A tyrosine on one of the target's helices lay at the centre of the site, with side chains from both antibody chains gathered around it. The target was a transcription regulator PadR N-terminal domain-containing protein, and the binder was an antibody Fv.

Target sequence: MSIQVSSELLDGMVLALLKREDMYGYIITNRIAESVSISVSTMYPVLRRLTTAGLLETYDKPFQGRNRRYYRITVAGRMKLVEILKDWEQYKISLDEILYPKNEKHHTREGVK

Starting Fv: VH: QVQLVQSGAEVKKPGSSVKVSCKASGYTFTDYAIHWVRQAPGQGLEWIGYIVIGYDDIEYNQKFKDKATITADESTNTAYMELSSLRSEDTAVYYCARSIRGFRYWGQGTLVTVSS VL: DIQMTQSPSTLSASVGDRVTITCSASSSISYIHWYQQKPGKAPKLLIYTTSNLASGVPARFSGSGSGTEFTLTISSLQPDDFATYYCHQTWELPFTFGQGTKVEVK

All structures and binding effects described here were computed, and none was measured in an experiment. Binder residues carry H: for the heavy chain or L: for the light chain, and target residues have no prefix. Numbering runs sequentially along each chain, without an antibody numbering scheme.

In the starting model, that tyrosine, Y26, was hydrogen-bonded to H:H35 and H:S99 and surrounded by H:A33, H:Y50, H:V52 and L:F95. CDR-H1 lay along S39 to S41, CDR-H2 reached Y44, R66 and R68, and CDR-H3 and the light chain covered N30 to E34. Each variant was built on and compared with the reference, the best design up to that point.

## Variant 1

When H:R101Y and L:W91M were introduced into the starting design, predicted binding declined. H:R101 in CDR-H3 had rested against E34 and V36, with a backbone hydrogen bond to E34. L:W91 in CDR-L3 had lain against R31 and bonded to it through its backbone. The variant could not be placed reliably on the target, so the loss could not be traced to either mutation. Both were dropped.

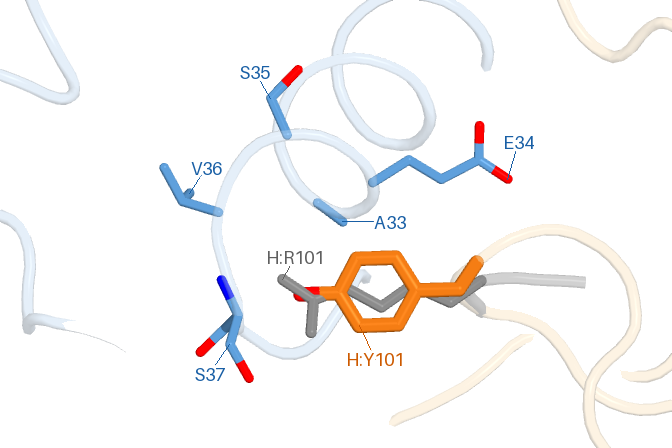
H:R101Y near target residues A33 to S37, with the old side chain in gray, the new one in orange and the target's residues in blue. Here and below, any dashes link polar atoms that lie close in one sampled model; some don't hold up in repeat predictions, and the text doesn't count them.

## Variant 2

Introducing L:Y31F and L:W91G raised predicted binding. In CDR-L1, phenylalanine kept the tyrosine's contact with E34 while shedding the hydroxyl. Glycine gave up the tryptophan's hold on R31 and only grazed I27 and R31. Nearby, H:R101 shifted its packing from E34 to A33, and L:T49 came against E34. These contacts did not show which mutation helped. The pair became the reference.

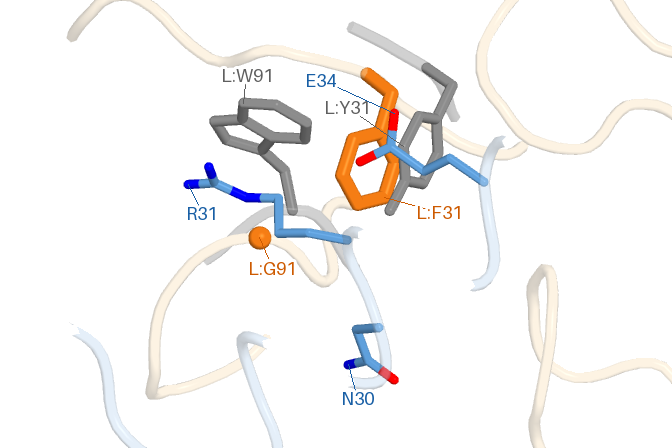
L:Y31F and L:W91G beside target residues N30, R31 and E34.

## Variant 3

Carrying H:I58K, the binder was predicted to attach far less firmly. The isoleucine, in CDR-H2, had no persistent target contact in the reference, and the lysine variant gave no dependable structure of the complex. No lost contact explained a drop this large. The reference was unchanged.

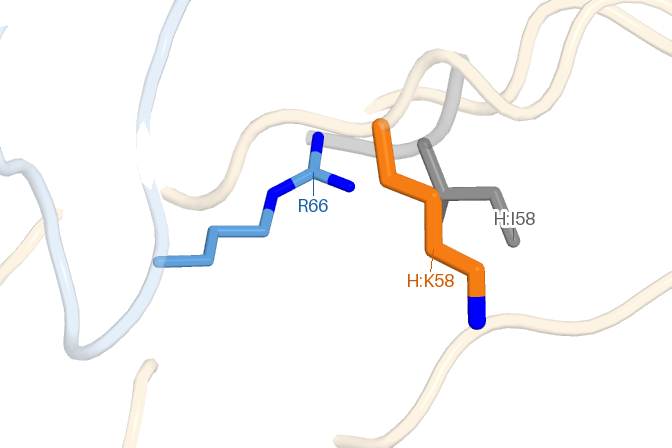
H:I58K with target residue R66.

## Variant 4

For the variant with L:T49Q and L:F95W, computed affinity fell sharply. L:T49 in CDR-L2 had touched E34, and L:F95 in CDR-L3 had sat against Y26 and I27. Both replacements were larger, so crowding was a plausible cause, but the binding arrangement was too uncertain to confirm it. Neither mutation was kept.

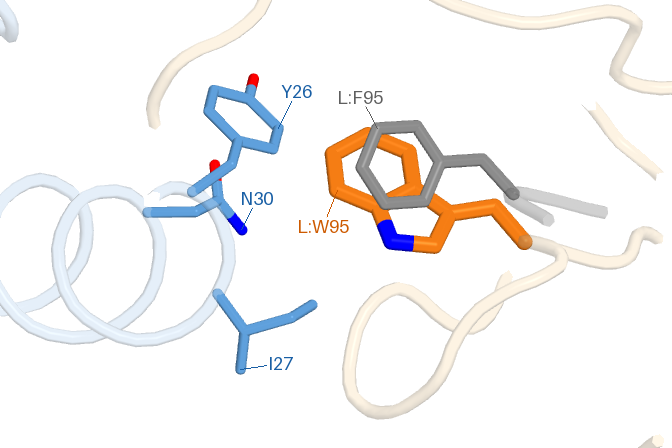
L:F95W next to target residues Y26, I27 and N30.

## Variant 5

When H:Y50L and H:E59Y were introduced into CDR-H2, modelled binding declined steeply. H:Y50 had flanked Y26, while H:E59 had formed a salt bridge with R68 and both touched and hydrogen-bonded Y24. No reliable complex emerged. The pair removed an aromatic ring beside Y26 and the negative charge facing R68, and either loss could have mattered. The variant was set aside.

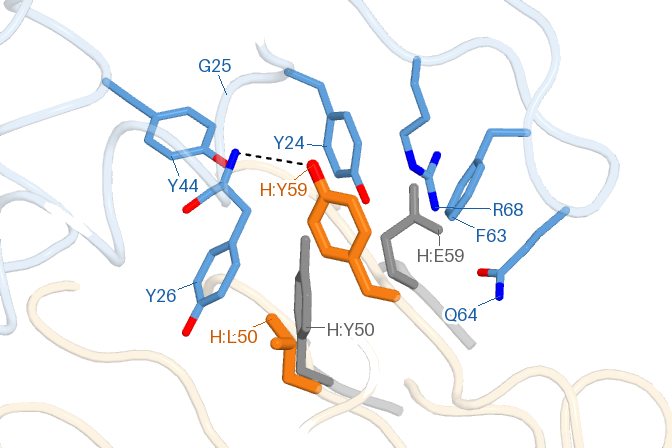
H:E59Y and H:Y50L among target residues including Y24, Y26, Y44 and R68.

## Variant 6

Introducing L:F31Y, a return to the starting residue, greatly lowered predicted binding. The phenylalanine had leaned on E34, and with tyrosine the Fv found no well-defined position. This isolated the hydroxyl as unfavorable alongside L:G91, perhaps because it was hard to accommodate near E34. Tyrosine had made that contact in the starting design with L:W91, so the size of the penalty may have depended on its neighbors. L:F31 stayed.

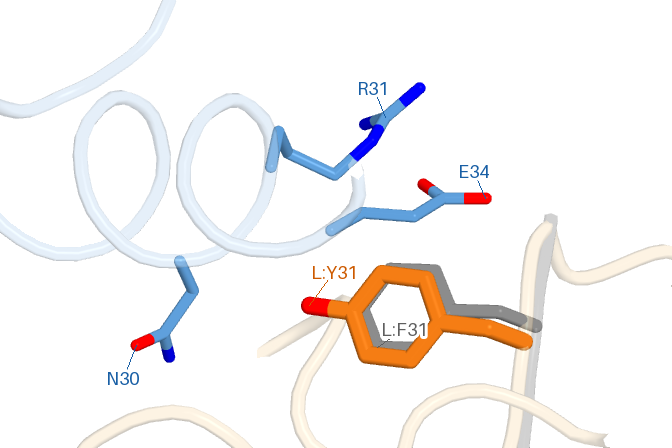
L:F31Y beside target residues N30, R31 and E34.

## Variant 7

Carrying H:S99N and L:G91W, the binder was expected to attach more firmly. In CDR-H3, serine had hydrogen-bonded Y26, and the longer asparagine, whose amide can both donate and accept, reached N30 as well. The restored tryptophan recovered the packing and backbone bond with R31 that glycine lacked, while H:R101 stopped packing against A33. Either mutation could have supplied the gain, and both entered the reference.

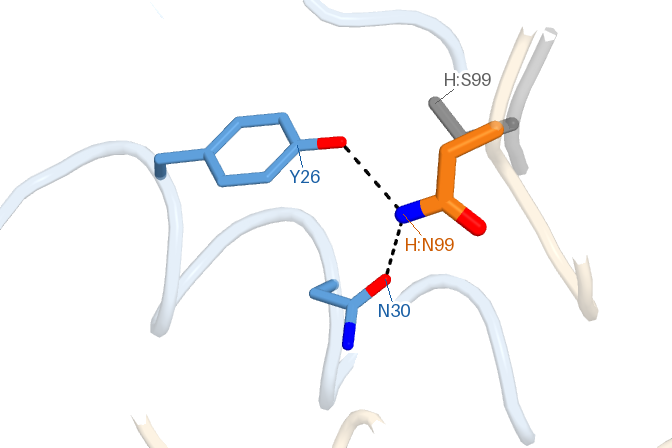
H:S99N with target residues Y26 and N30.

## Variant 8

For the variant with H:Y55M and L:T90N, predicted affinity dropped markedly. H:Y55 in CDR-H2 had rested on Y44, and L:T90 in CDR-L3 had bonded to N30 through both backbone and side chain. The new complex could not be modelled with confidence. Losing the aromatic contact or disturbing the bonds to N30 might have been responsible. Both mutations were discarded.

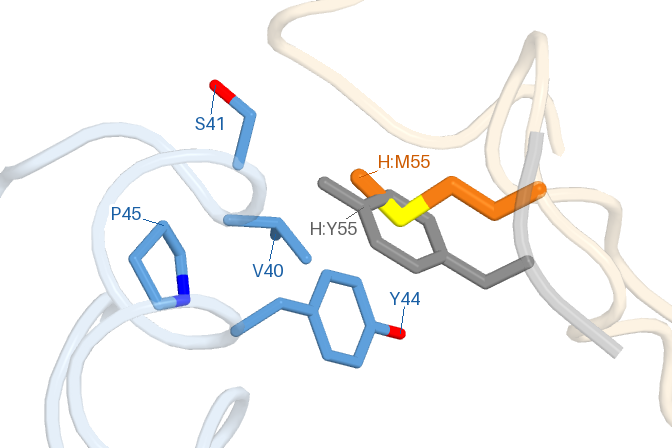
H:Y55M near target residues V40, S41, Y44 and P45.

## Variant 9

When H:D56Y was introduced into the reference, computed binding declined. Aspartate and tyrosine alike only brushed R66, but contacts changed elsewhere in CDR-H2. H:Y55 picked up G25, Y26 and a hydrogen bond to T29, whereas H:V52 lost V40 and Y44, and H:D57 lost its hydrogen bond to Y44. The cost therefore seemed indirect, with the bulky ring altering how the loop sat. H:D56 was retained.

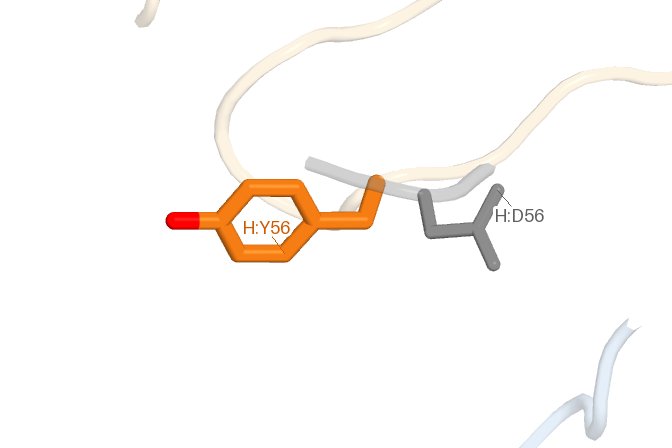
H:D56Y, with the old binder laid onto the new pose and no target residue close enough to be drawn.

## Variant 10

Introducing H:Y32S and L:F31N lowered modelled binding. H:Y32 in CDR-H1 had covered S39, whereas serine scarcely reached V40. Asparagine at L:31 lost the contact with E34 and found no steady substitute. CDR-H3 also let go of A33, losing the packing of H:I100 and a hydrogen bond from H:R101. The small polar side chains apparently could not replace the rings, though their separate effects were unknown. The reference stood.

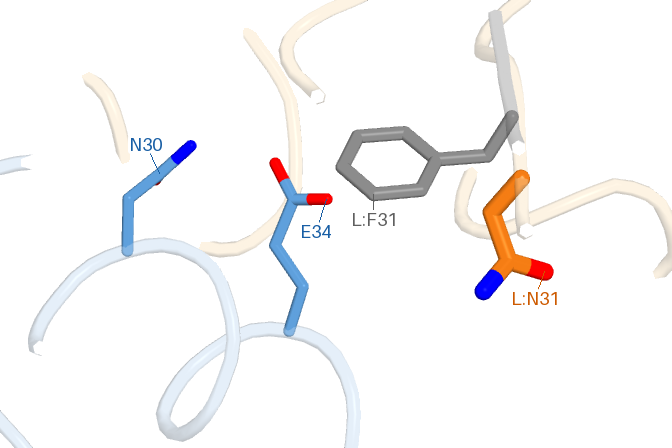
L:F31N beside target residues N30 and E34.

## Variant 11

Carrying H:D31T and H:N99A, the binder was predicted to hold the target much less firmly. Threonine in CDR-H1 kept the backbone bond with V40 but lost the aspartate's contact with S39 and hydrogen bond to S41. Alanine, lacking a polar side chain, lost the bonds to Y26 and N30 and only skimmed Y26. H:V52 also left Y44. The missing polar contacts were a likely cause, and neither mutation was kept.

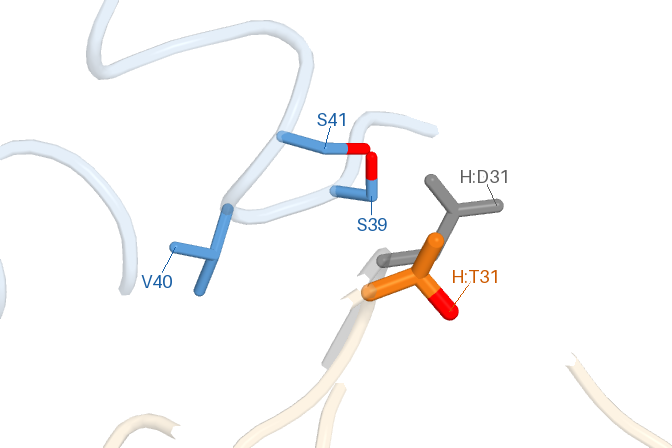
H:D31T along target residues S39, V40 and S41.

## Variant 12

For the variant with H:R101D and L:F95L, computed affinity declined severely. H:R101 had bonded to the backbone of A33 and lain against E34, and L:F95 had bordered Y26. The variant had no trustworthy placement. Repulsion between the new aspartate and E34 was one possible reason, and loss of the ring beside Y26 was another. Both mutations were dropped.

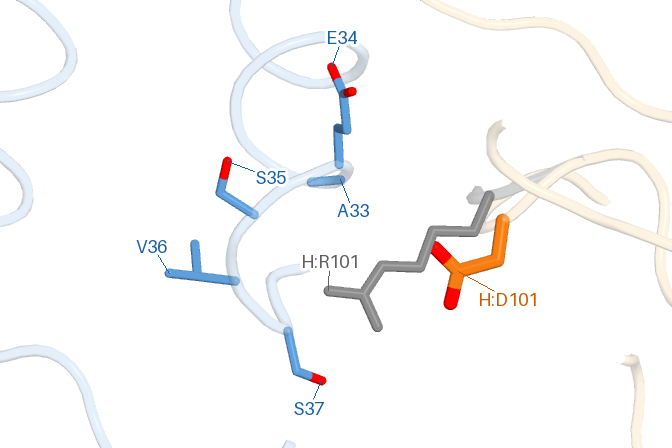
H:R101D near target residues A33 to S37, with the variant laid onto the earlier design's pose.

## Variant 13

When H:I100P was introduced into CDR-H3, predicted binding improved. Isoleucine had touched A33, and proline touched both A33 and E34. H:R101 exchanged its bond to A33 for a backbone bond to E34, and farther away H:E59 met F63 and H:Y60 met Q64. Y26 lost its packing with H:H35 and its bond from H:N99. Proline restricts the backbone and may have held the loop in a shape suited to this helix. The variant became the reference.

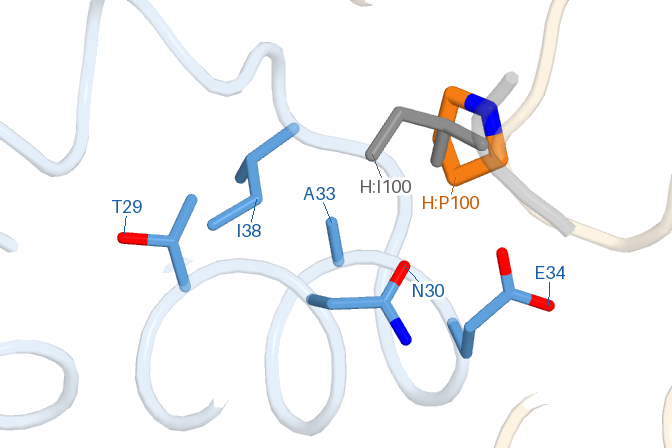
H:I100P among target residues T29, N30, A33, E34 and I38.

## Variant 14

Introducing H:D31Y and H:I58N lowered expected binding. Tyrosine kept the backbone bonds with V40 and S41 and lay against S39 and S41, but lost the aspartate's side-chain bond to S41. Asparagine bonded to R66 through backbone and side chain, where isoleucine had hardly made contact. The lost bond to S41 may have outweighed these additions, although neither mutation was tested alone. The pair was not carried forward.

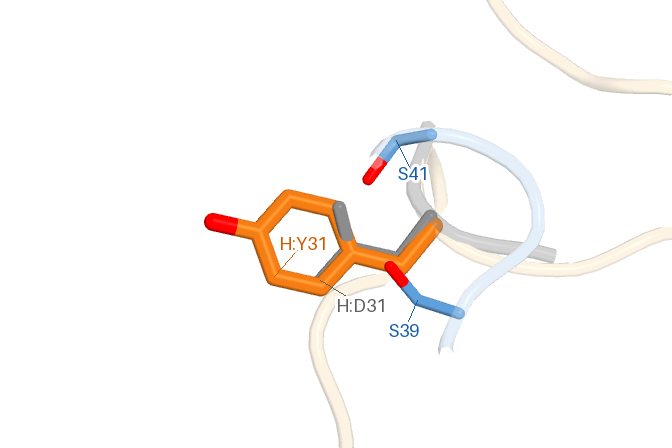
H:D31Y with target residues S39 and S41.

## Variant 15

Carrying H:A33D and H:I58K, the binder was predicted to attach more firmly. Aspartate in CDR-H1 kept the alanine's contact with Y26 and added a hydrogen bond, as suits a carboxylate near a tyrosine. Lysine, like isoleucine, only grazed R66. H:N99 regained its bond to Y26, L:F95 closed against Y26 and H:E59 against R68, while L:H33 lost a bond to E34.

The contacts pointed toward H:A33D, but it was never isolated. H:I58K had been very unfavorable alone in an earlier reference, so its effect here remained uncertain. Both mutations entered the reference.

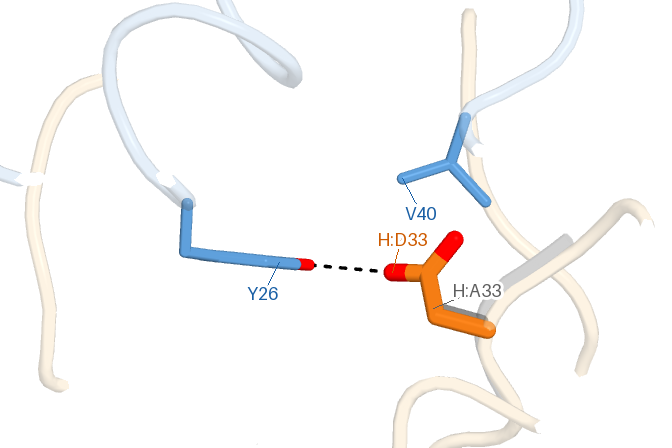
H:A33D beside target residues Y26 and V40.

## Variant 16

For the L:I29V variant, predicted affinity held about steady. Neither side chain at this CDR-L1 position made lasting contact with the target, consistent with the small effect of trimming one carbon. A distant contact appeared between H:K65 and Q64 without clear benefit. The reference kept L:I29.

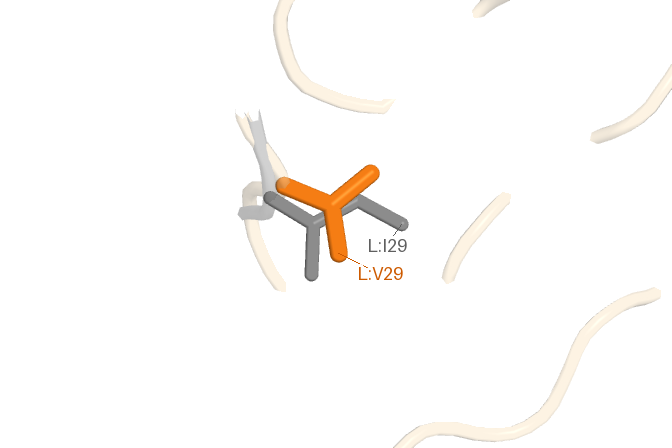
L:I29V, with no target residue close enough to be drawn.

## The final design

Variant 15 was the best design overall, with a confidently modelled interface and far better predicted binding than the start. It carried H:A33D, H:I58K, H:S99N, H:I100P and L:Y31F, with L:W91 removed and later restored.

Final Fv: VH: QVQLVQSGAEVKKPGSSVKVSCKASGYTFTDYDIHWVRQAPGQGLEWIGYIVIGYDDKEYNQKFKDKATITADESTNTAYMELSSLRSEDTAVYYCARNPRGFRYWGQGTLVTVSS VL: DIQMTQSPSTLSASVGDRVTITCSASSSISFIHWYQQKPGKAPKLLIYTTSNLASGVPARFSGSGSGTEFTLTISSLQPDDFATYYCHQTWELPFTFGQGTKVEVK

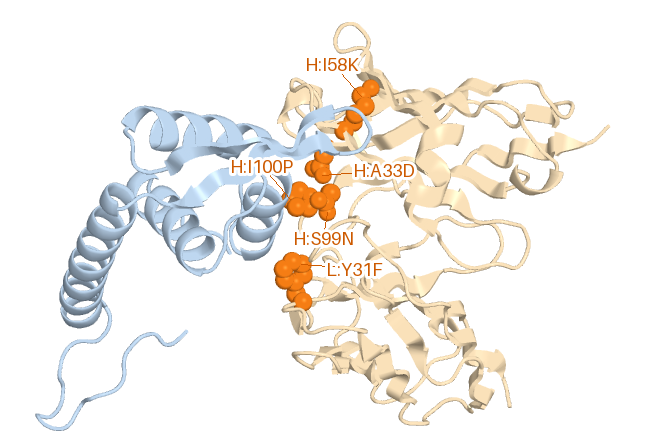
The whole final complex, with the target in pale blue, the binder in pale orange and the side chains that differ from the start as orange spheres.

## What the target wanted

The predictions favored enclosing Y26 with hydrogen-bonding side chains at H:D33, H:H35 and H:N99, backed by aromatic or aliphatic ones at H:Y50, H:V52, L:L93 and L:F95. Along N30 to E34, the clearest evidence supported proline at H:100 and phenylalanine at L:31, each tested by a single change. The favored design also had the amide of H:N99 and the backbone of L:T90 at N30, L:W91 against R31, and the positive H:R101 against E34.

Elsewhere it used acidic side chains, with H:D31 at S41, H:D57 at Y44, H:D56 at R66 and H:E59 at R68, and laid the rings of H:Y32 and H:Y55 against S39 and Y44.

The predictions disfavored variants that replaced the acids at H:31, H:56 or H:59, put an acid at H:101, enlarged L:F95 or removed the polar group at H:99. Most that gave up an interface ring also fared worse. Many of these mutations came in pairs, so they were cautions about combinations more than rules for single positions.